The binder, a nanobody, covered a largely helical surface on a HEAT repeat domain-containing protein from Micromonospora, where acidic and nonpolar side chains lay beside a short loop bearing an arginine. All structures were computed, and every verdict on binding was a prediction drawn from a modeled interface rather than a measurement.

Target sequence: MRRHDPQAKEDGFHLLLPHAADHIDELIAEFAHERHDHGLRCWLLELIGEARSPQALPVLTEQLHSGDESLRSGAAKGLEQLDIKQARQELWKARASGLID

Starting nanobody: QVQLVESGGGSVQAGGSLRLSCAASGYTGSFADMGWFRQAPGKEREGVAALDTRDGTTYYADSVKGRFTVSLDNAKNTVYLQMNSLKPEDTALYYCAATLAGGPLSIDEDDFFYWGQGTQVTVSA

Modelled complex:
Amino acid sequence: MRRHDPQAKEDGFHLLLPHAADHIDELIAEFAHERHDHGLRCWLLELIGEARSPQALPVLTEQLHSGDESLRSGAAKGLEQLDIKQARQELWKARASGLID
Amino acid sequence: QVQLVESGGGSVQAGGSLRLSCAASGYTGSFADMGWFRQAPGKEREGVAALDTRDGTTYYADSVKGRFTVSLDNAKNTVYLQMNSLKPEDTALYYCAATLAGGPLSIDEDDFFYWGQGTQVTVSA
Repeated sequence: MRRHDPQAKEDGFHLLLPHAADHIDELIAEFAHERHDHGLRCWLLELIGEARSPQALPVLTEQLHSGDESLRSGAAKGLEQLDIKQARQELWKARASGLID
Repeated sequence: QVQLVESGGGSVQAGGSLRLSCAASGYTGSFADMGWFRQAPGKEREGVAALDTRDGTTYYADSVKGRFTVSLDNAKNTVYLQMNSLKPEDTALYYCAATLAGGPLSIDEDDFFYWGQGTQVTVSA
């Protein structure tokens, strides 16, 4: 059983956060196809942001445009944590257009 | 960065067939959904077909069911639209669309984040 499995309990998520970068491809894939469980989607997006991986830039950028406030907020936090030029540019554009505060 | 490029549009007589392709690039992962939309002159853009890239589930507009088939080449992030038994009312600019992560599969354009430039399909009587 993989420890960063999206079904892991909240306490298990906190124990898995330091390992998110090791599994970034898998986390992105699970987020992409988890269509129904809102809480799990938010936890997966948080882990994706914690990985601080440039691979996450496209999915974090897309979620800035989500109709869901929690996913938009998680995406903005993830882009701030990534803190590369392209992530800062996406945050700036989203703020300039009023998409996020 | 992410780009969608359509091809395969053209002119055909009613009853004919065309196959559209949409190649996705600029993303190393897989898209969650890929789909096709169309816009006829003077009308709003409407969903035609969509596909879940993980399990192959498809969704079709009622107006194209049985005539159009959406499919995916998993290895290439390329989606196809096989259009058979074409009618003059199928004349439109056809757009490919994609999203990296989303909710339930739909043909609602608001659920798609990436869009191609479109390829023209013209069906003469």

Numbering ran sequentially along each chain, without an antibody scheme. At the start, Asp33 in the binder's CDR1 and Asp52 in CDR2 formed salt bridges with target Arg35, while CDR3 lay across target Pro58, Val59, Glu62 and His65. This design served as the current lead, and each mutant was built on and compared with the lead of the moment.

According to the structural model, Arg54Tyr left binding essentially unaffected. In CDR2, the arginine had rested against target His33 and hydrogen-bonded to the backbone of target Ala29. Tyrosine kept only the histidine contact, suggesting that the hydrogen bond mattered little here. The edit was not kept.

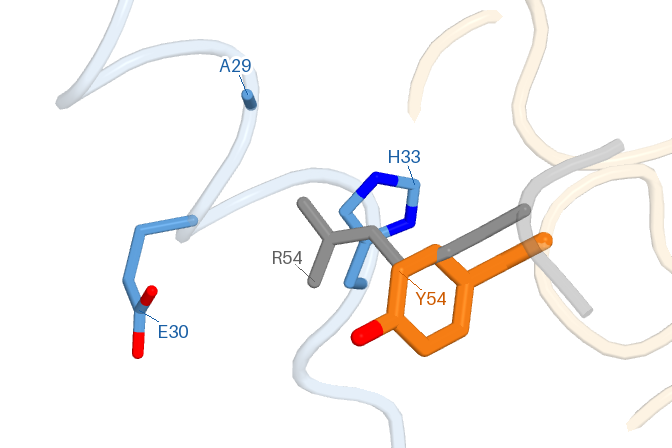
Arg54Tyr is shown near target Ala29, Glu30 and His33, with the old side chain gray, the new one orange and target residues blue. In every panel, a dashed line is a polar contact in that particular model; the discussion ignores those that don't recur across predictions.

Gly103Arg+Phe113Leu+Tyr114Val pushed predicted binding sharply downward. In CDR3, Gly103 had made a backbone hydrogen bond to target Arg35, Phe113 had lain against target Glu62 and His65, and Tyr114 had grazed the surface. The mutant could not be placed reliably. Removing aromatic rings or bringing positive charge near Arg35 might each have hurt.

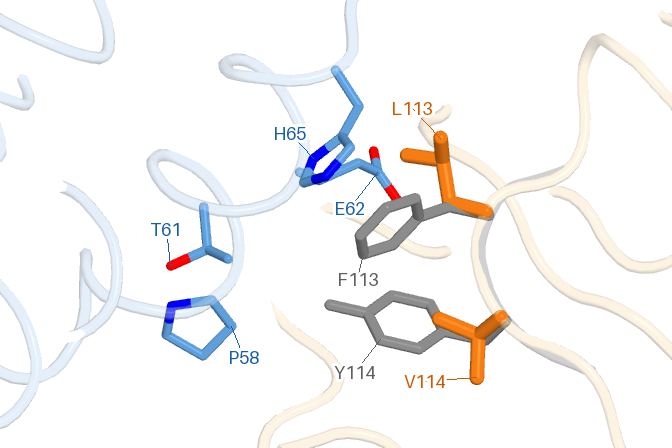
Phe113Leu and Tyr114Val are laid onto the earlier pose beside target Pro58, Thr61, Glu62 and His65.

The Asp52Asn+Gly102Ser+Pro104Gly variant was predicted to bind about as well, and the lead stayed. Neutral Asn52 gave up the salt bridge to target Arg35, while positions 102 and 104 remained marginal contacts. Binder Gly103 lost its hydrogen bond to Arg35, but binder Ala101 gained a backbone bond to target Arg41, perhaps compensating.

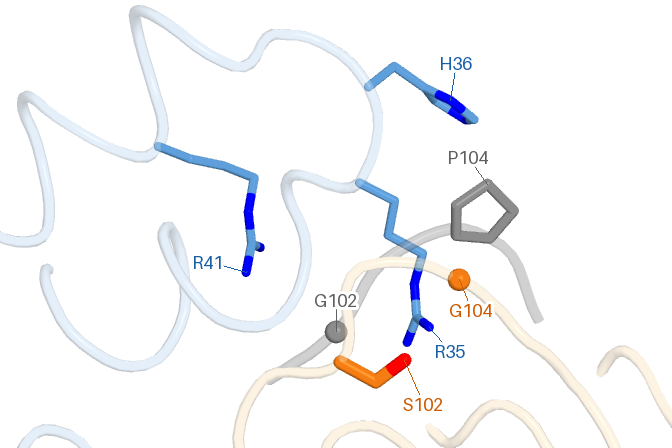
Gly102Ser and Pro104Gly are shown with target Arg35, His36 and Arg41.

For Asp52Tyr, the predicted verdict was favorable, and this mutant became the current lead. The tyrosine lay against target His33 and Arg35 and hydrogen-bonded to His33. That broader contact apparently outweighed losing both the salt bridge and the backbone bond from binder Ala32 to target Arg35.

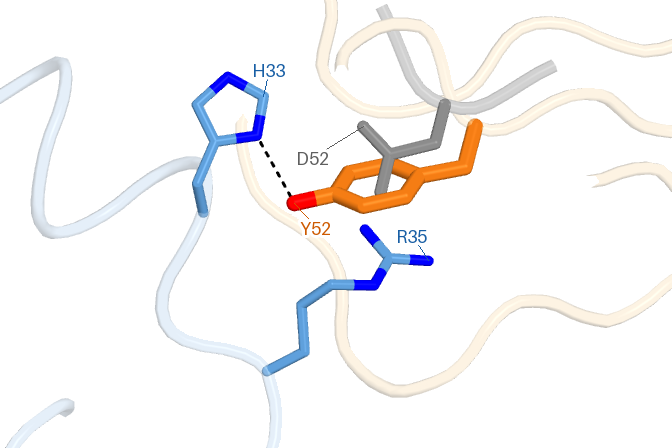
Asp52Tyr is shown beside target His33 and Arg35.

In the structural model, Tyr52Phe+Thr53Ser+Leu105Asp greatly decreased binding. No dependable pose emerged. Phenylalanine lacked the hydroxyl available for bonding to target His33, but binder Thr53 and Leu105, which had brushed target His33 and Arg35 respectively, changed too, so the cause remained open.

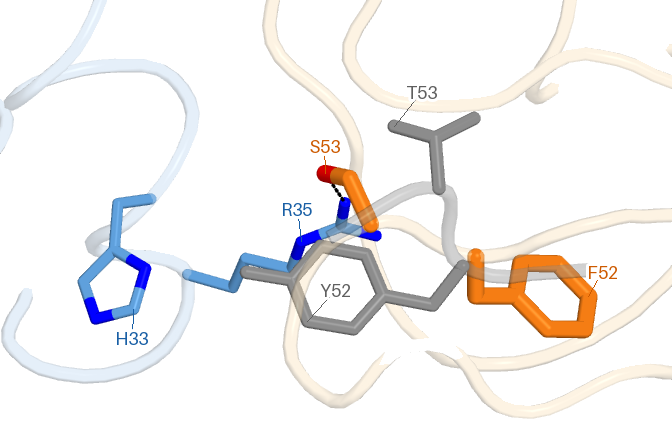
Tyr52Phe and Thr53Ser are shown with target His33 and Arg35.

Tyr27Trp+Asp33Trp+Arg54His drove predicted binding far downward. Trp27 kept the contact with target Pro58 and reached target Ile28, and His54 hydrogen-bonded to target His33. Trp33, however, merely leaned on target Arg35 where aspartate had paired with its charge, and binder Gly103 lost its bond to that arginine. Weaker anchoring of Arg35 plausibly outweighed the added contacts.

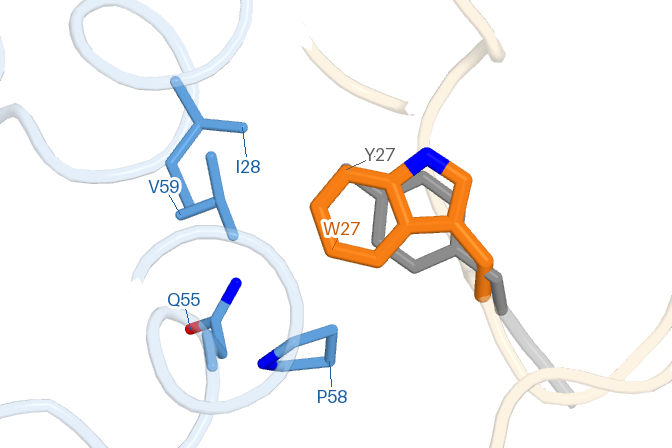
Tyr27Trp is shown among target Ile28, Gln55, Pro58 and Val59.

The Tyr27Arg+Arg54Gln+Leu100Ala variant was expected to bind far worse. Its position on the target was uncertain. Binder Tyr27 and Leu100 had both covered target Pro58, and a charged arginine and a small alanine were probably poor substitutes on that nonpolar ring. Replacing Arg54 also disturbed a partner of target His33.

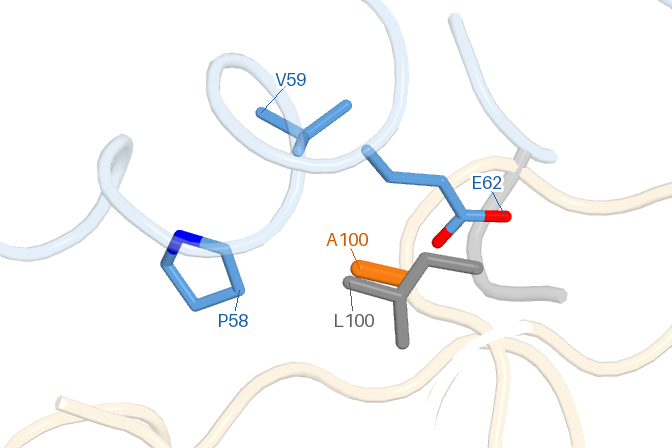
Leu100Ala is shown with target Pro58, Val59 and Glu62.

For Leu100Val alone, the computed verdict was unfavorable. The shorter CDR3 side chain kept its backbone hydrogen bond to target Glu62, but sat against target Val59 instead of Pro58 and Glu62. In this setting, valine seemed to cover less of the helix.

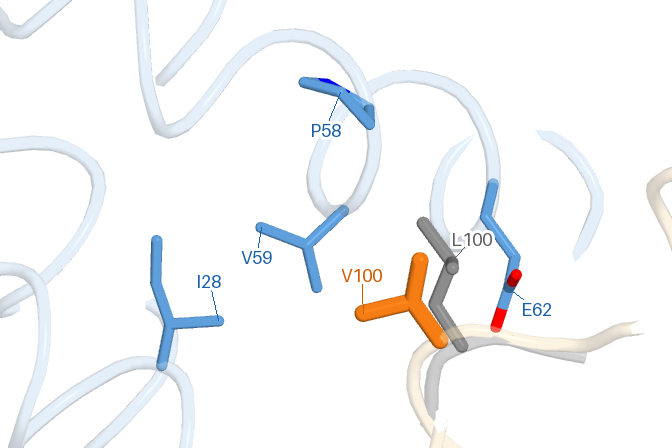
Leu100Val is shown among target Ile28, Pro58, Val59 and Glu62.

According to the model, Ser30Asn+Gly103Glu+Phe113His decreased binding substantially. Binder position 30 stayed clear of the target. Glu103 retained the backbone bond to target Arg35 and added a salt bridge to target Arg41, while His113 kept target Glu62 and His65 but lost Thr61. These modest shifts did not explain so large a drop.

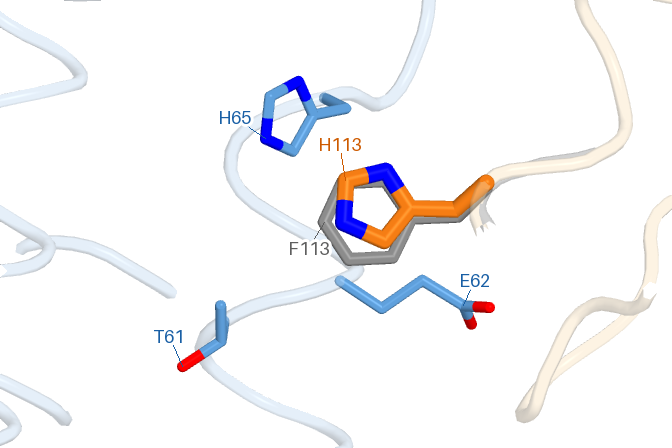
Phe113His is shown against target Thr61, Glu62 and His65.

Tyr52Arg+Thr99Ile+Gly102Val sent predicted binding steeply downward. The model found no convincing arrangement. Arg52 would have brought like charge toward target Arg35, isoleucine lacked the hydroxyl with which Thr99 could bond to target Glu62, and valine added bulk where Gly102 had skimmed the surface. Any of these could have contributed.

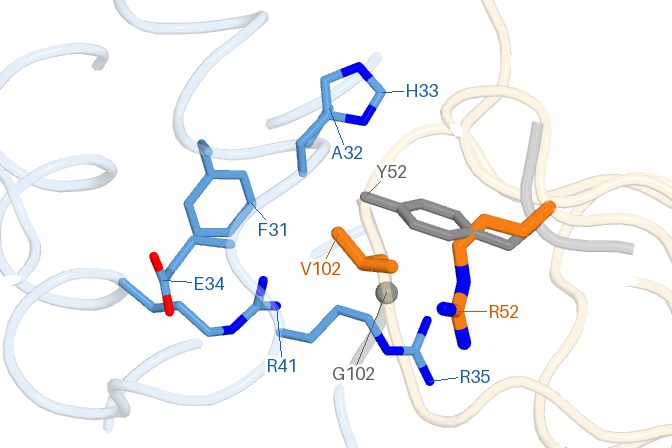
Gly102Val and Tyr52Arg are shown beside target Phe31 through Arg35, along with Arg41.

The Tyr52Asp+Thr99Ser+Leu100Val variant was predicted to bind far better and became the current lead. The restored Asp52 combined a salt bridge to target Arg35 with a hydrogen bond to target His33. Ser99 still bonded to target Glu62, and Val100 now spanned target Pro58, Val59 and Glu62. Binder Arg54 gained a salt bridge to target Glu30. Binder Ala101 left target Phe31 and Ala32, settled against Glu62 and traded its backbone bond to Gln63 for one to Arg41. Since valine alone had hurt, the benefit seemed to depend on the combination, perhaps because the smaller residues let CDR3 reseat.

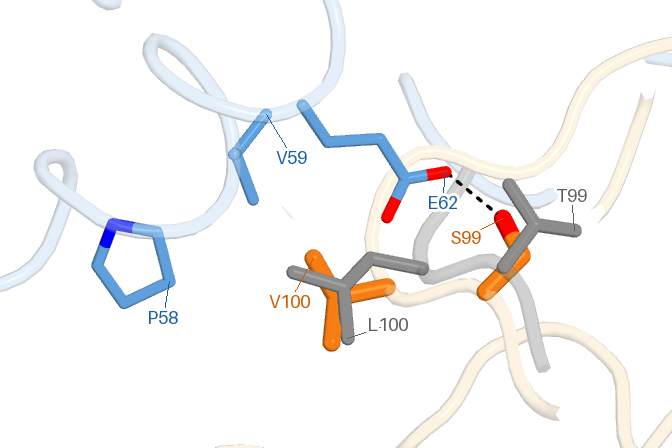
Leu100Val and Thr99Ser are shown with target Pro58, Val59 and Glu62.

Looking at Arg54His+Ala101Val+Phe113His, the predicted verdict was strongly unfavorable. No trustworthy complex was obtained. His54 would have been poorly suited to the salt bridge with target Glu30, Val101 might have crowded target Glu62 and Gln63, and His113 offered a smaller, more polar ring to target Thr61 and His65.

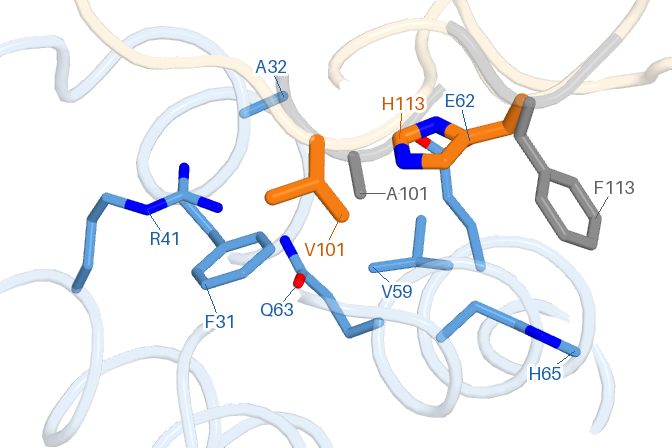
Ala101Val and Phe113His are laid onto the earlier pose near target Arg41, Glu62, Gln63 and His65.

The model indicated that Asp33Ser+Ala101Pro+Gly102Arg greatly decreased binding. The pose was unresolved. Ser33 removed a charge partner of target Arg35, proline removed the backbone NH from a residue bonded to target Arg41 and Glu62, and Arg102 added bulk and positive charge near both target arginines. Their effects could not be separated.

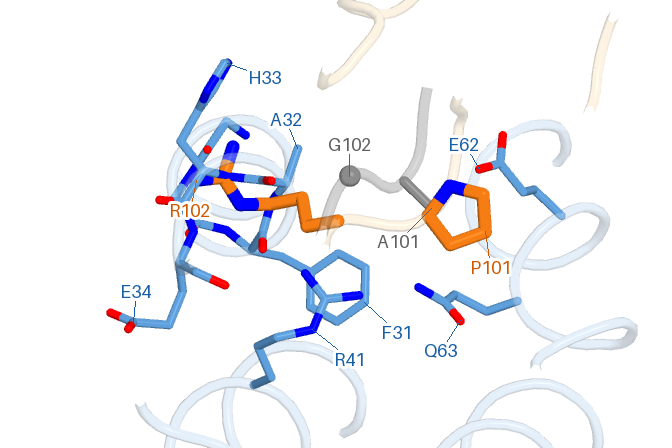
Ala101Pro and Gly102Arg are laid onto the earlier pose near target Phe31, Ala32, Arg41, Glu62 and Gln63.

Gly29Tyr+Met34Leu+Asp55Ser pushed predicted binding upward, and all three edits passed into the current lead. In CDR1, Gly29 had made no lasting contact, whereas Tyr29 lay against target Asp25, Ile28 and Gln55 and hydrogen-bonded to Asp25. Binder Gly103 lost a backbone bond to target Ala32. Leu34 and Ser55 stayed off the target, making the tyrosine the likeliest contributor, though it was never tested alone.

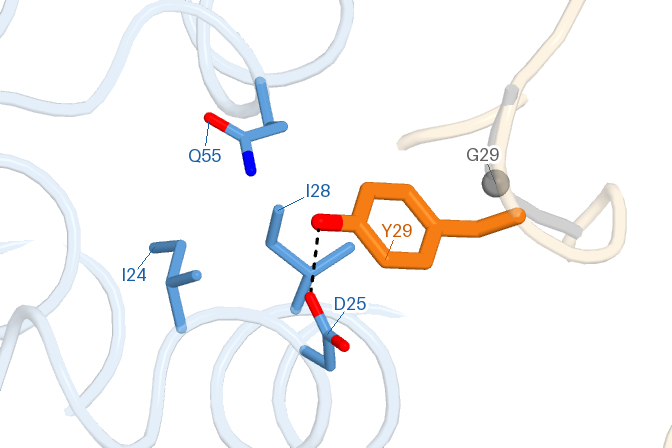
Gly29Tyr is shown with target Ile24, Asp25, Ile28 and Gln55.

The Asp52Glu variant was computed to bind about as well and was not adopted. The longer acid preserved the salt bridge to target Arg35 but lost the hydrogen bond to target His33, suggesting that this bond was dispensable here.

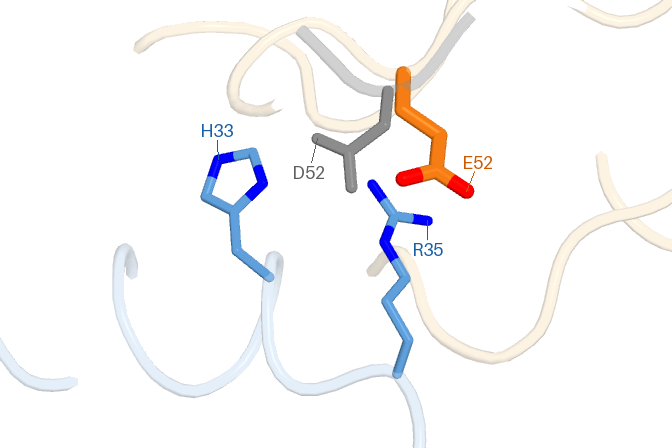
Asp52Glu is shown beside target His33 and Arg35.

For Tyr114Glu, the modeled verdict was strongly unfavorable. The nanobody could no longer be docked with confidence, although Tyr114 had only grazed target Pro58 and Glu62. Such light contact did not explain the loss; repulsion from Glu62 or poorer support for CDR3 were possibilities.

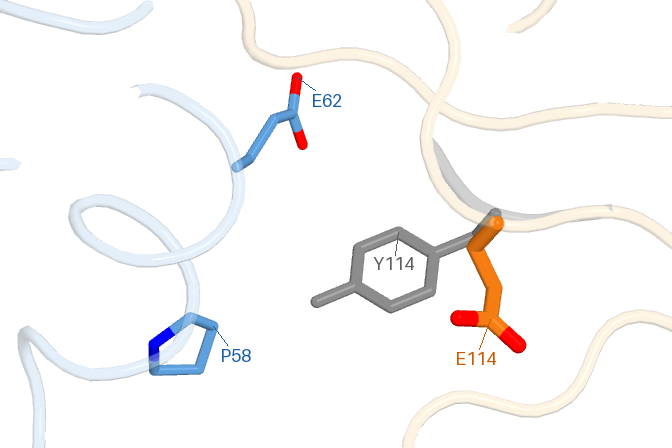
Tyr114Glu is laid onto the earlier pose near target Pro58 and Glu62.

According to the model, Val100Leu+Ala101His+Phe113Asn decreased binding severely. No reliable placement was found. All three binder positions had pressed against target Glu62. Leucine had been accommodated in earlier leads, so suspicion fell more on the bulky His101 and the loss of the ring at 113.

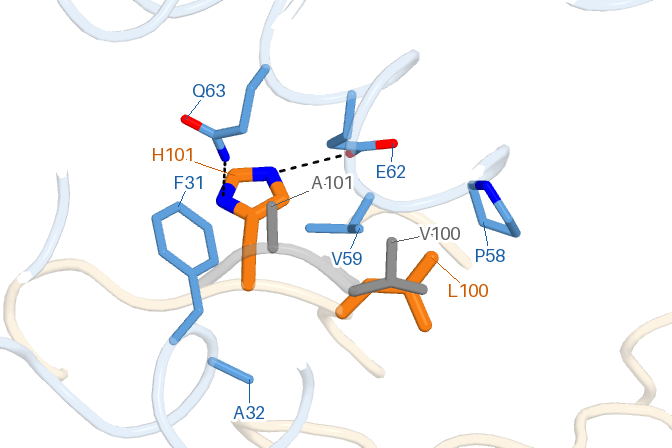
Ala101His and Val100Leu are shown near target Pro58, Val59, Glu62 and Gln63.

Ser30Leu+Arg54Tyr+Phe113Tyr pushed predicted binding downward. Leu30 came just within reach of target Pro58, Tyr113 preserved the phenylalanine's contacts, and binder Gly103 regained its bond to target Ala32. However, binder Tyr29 lost target Asp25 and Ile28, and Tyr54 forfeited the salt bridge to target Glu30, which had been absent when that edit was neutral. Either loss might have accounted for the decline.

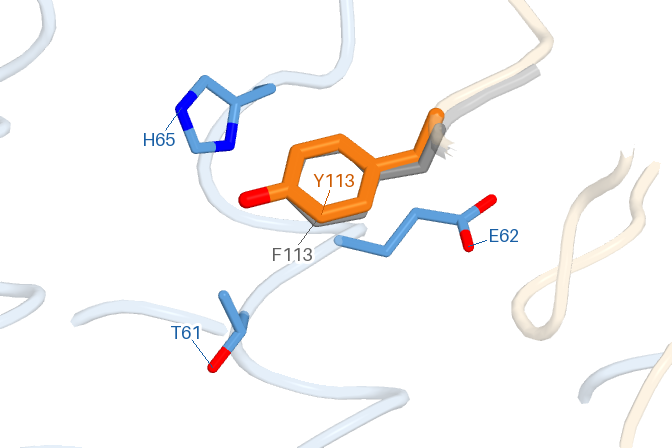
Phe113Tyr is shown against target Thr61, Glu62 and His65.

The Tyr29Arg+Phe31Arg+Asp33Ser variant was predicted to bind far worse. Its binding mode could not be established. The edits removed the ring lying on target Ile28, replaced a phenylalanine that had brushed target His33, and took an acid away from target Arg35. A more positive CDR1 may have suited that arginine poorly.

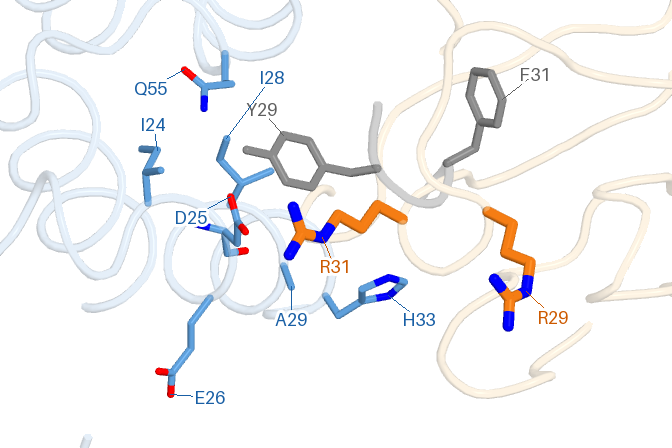
Tyr29Arg and Phe31Arg are laid onto the earlier pose near target Asp25, Ile28, His33 and Gln55.

The best design overall carried Gly29Tyr+Met34Leu+Asp55Ser+Thr99Ser+Leu100Val relative to the start. It had a confidently modeled interface and was predicted to bind far better than the starting nanobody.

Final sequence: QVQLVESGGGSVQAGGSLRLSCAASGYTYSFADLGWFRQAPGKEREGVAALDTRSGTTYYADSVKGRFTVSLDNAKNTVYLQMNSLKPEDTALYYCAASVAGGPLSIDEDDFFYWGQGTQVTVSA

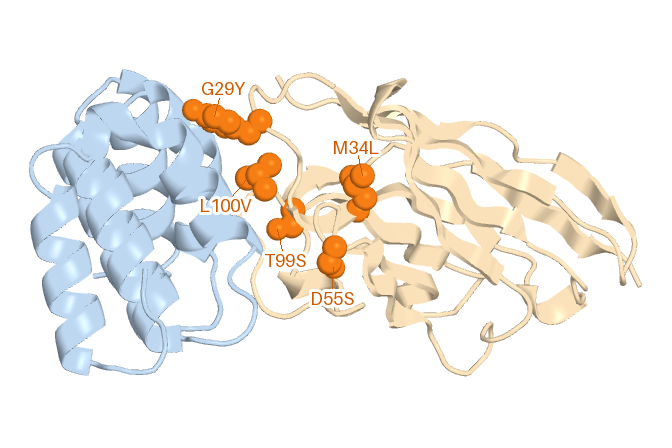
The whole final complex is shown with the target pale blue, the binder pale orange and side chains that differ from the start as orange spheres.

Around target Arg35, the predictions favored an acid at binder position 33 and aspartate or glutamate at 52, although tyrosine at 52 had also served in an earlier setting. Along the helix carrying target Glu62, they favored a compact CDR3: a small hydroxyl side chain at 99, valine at 100 in combination with that serine, and alanine at 101 with its backbone free to bond. Aromatic rings covered the edges, with binder Tyr27 on target Pro58, Tyr29 on target Asp25 and Ile28, and Phe113 on target Thr61 and His65, while binder Arg54 paired with target Glu30.

The predictions argued against putting an acid in place of binder Tyr114. They also disfavored removing binder Asp33, adding positive charge near target Arg35, placing large residues at binder positions 101 to 103, and shrinking the ring at 113, though those warnings came from combined edits and remained less certain.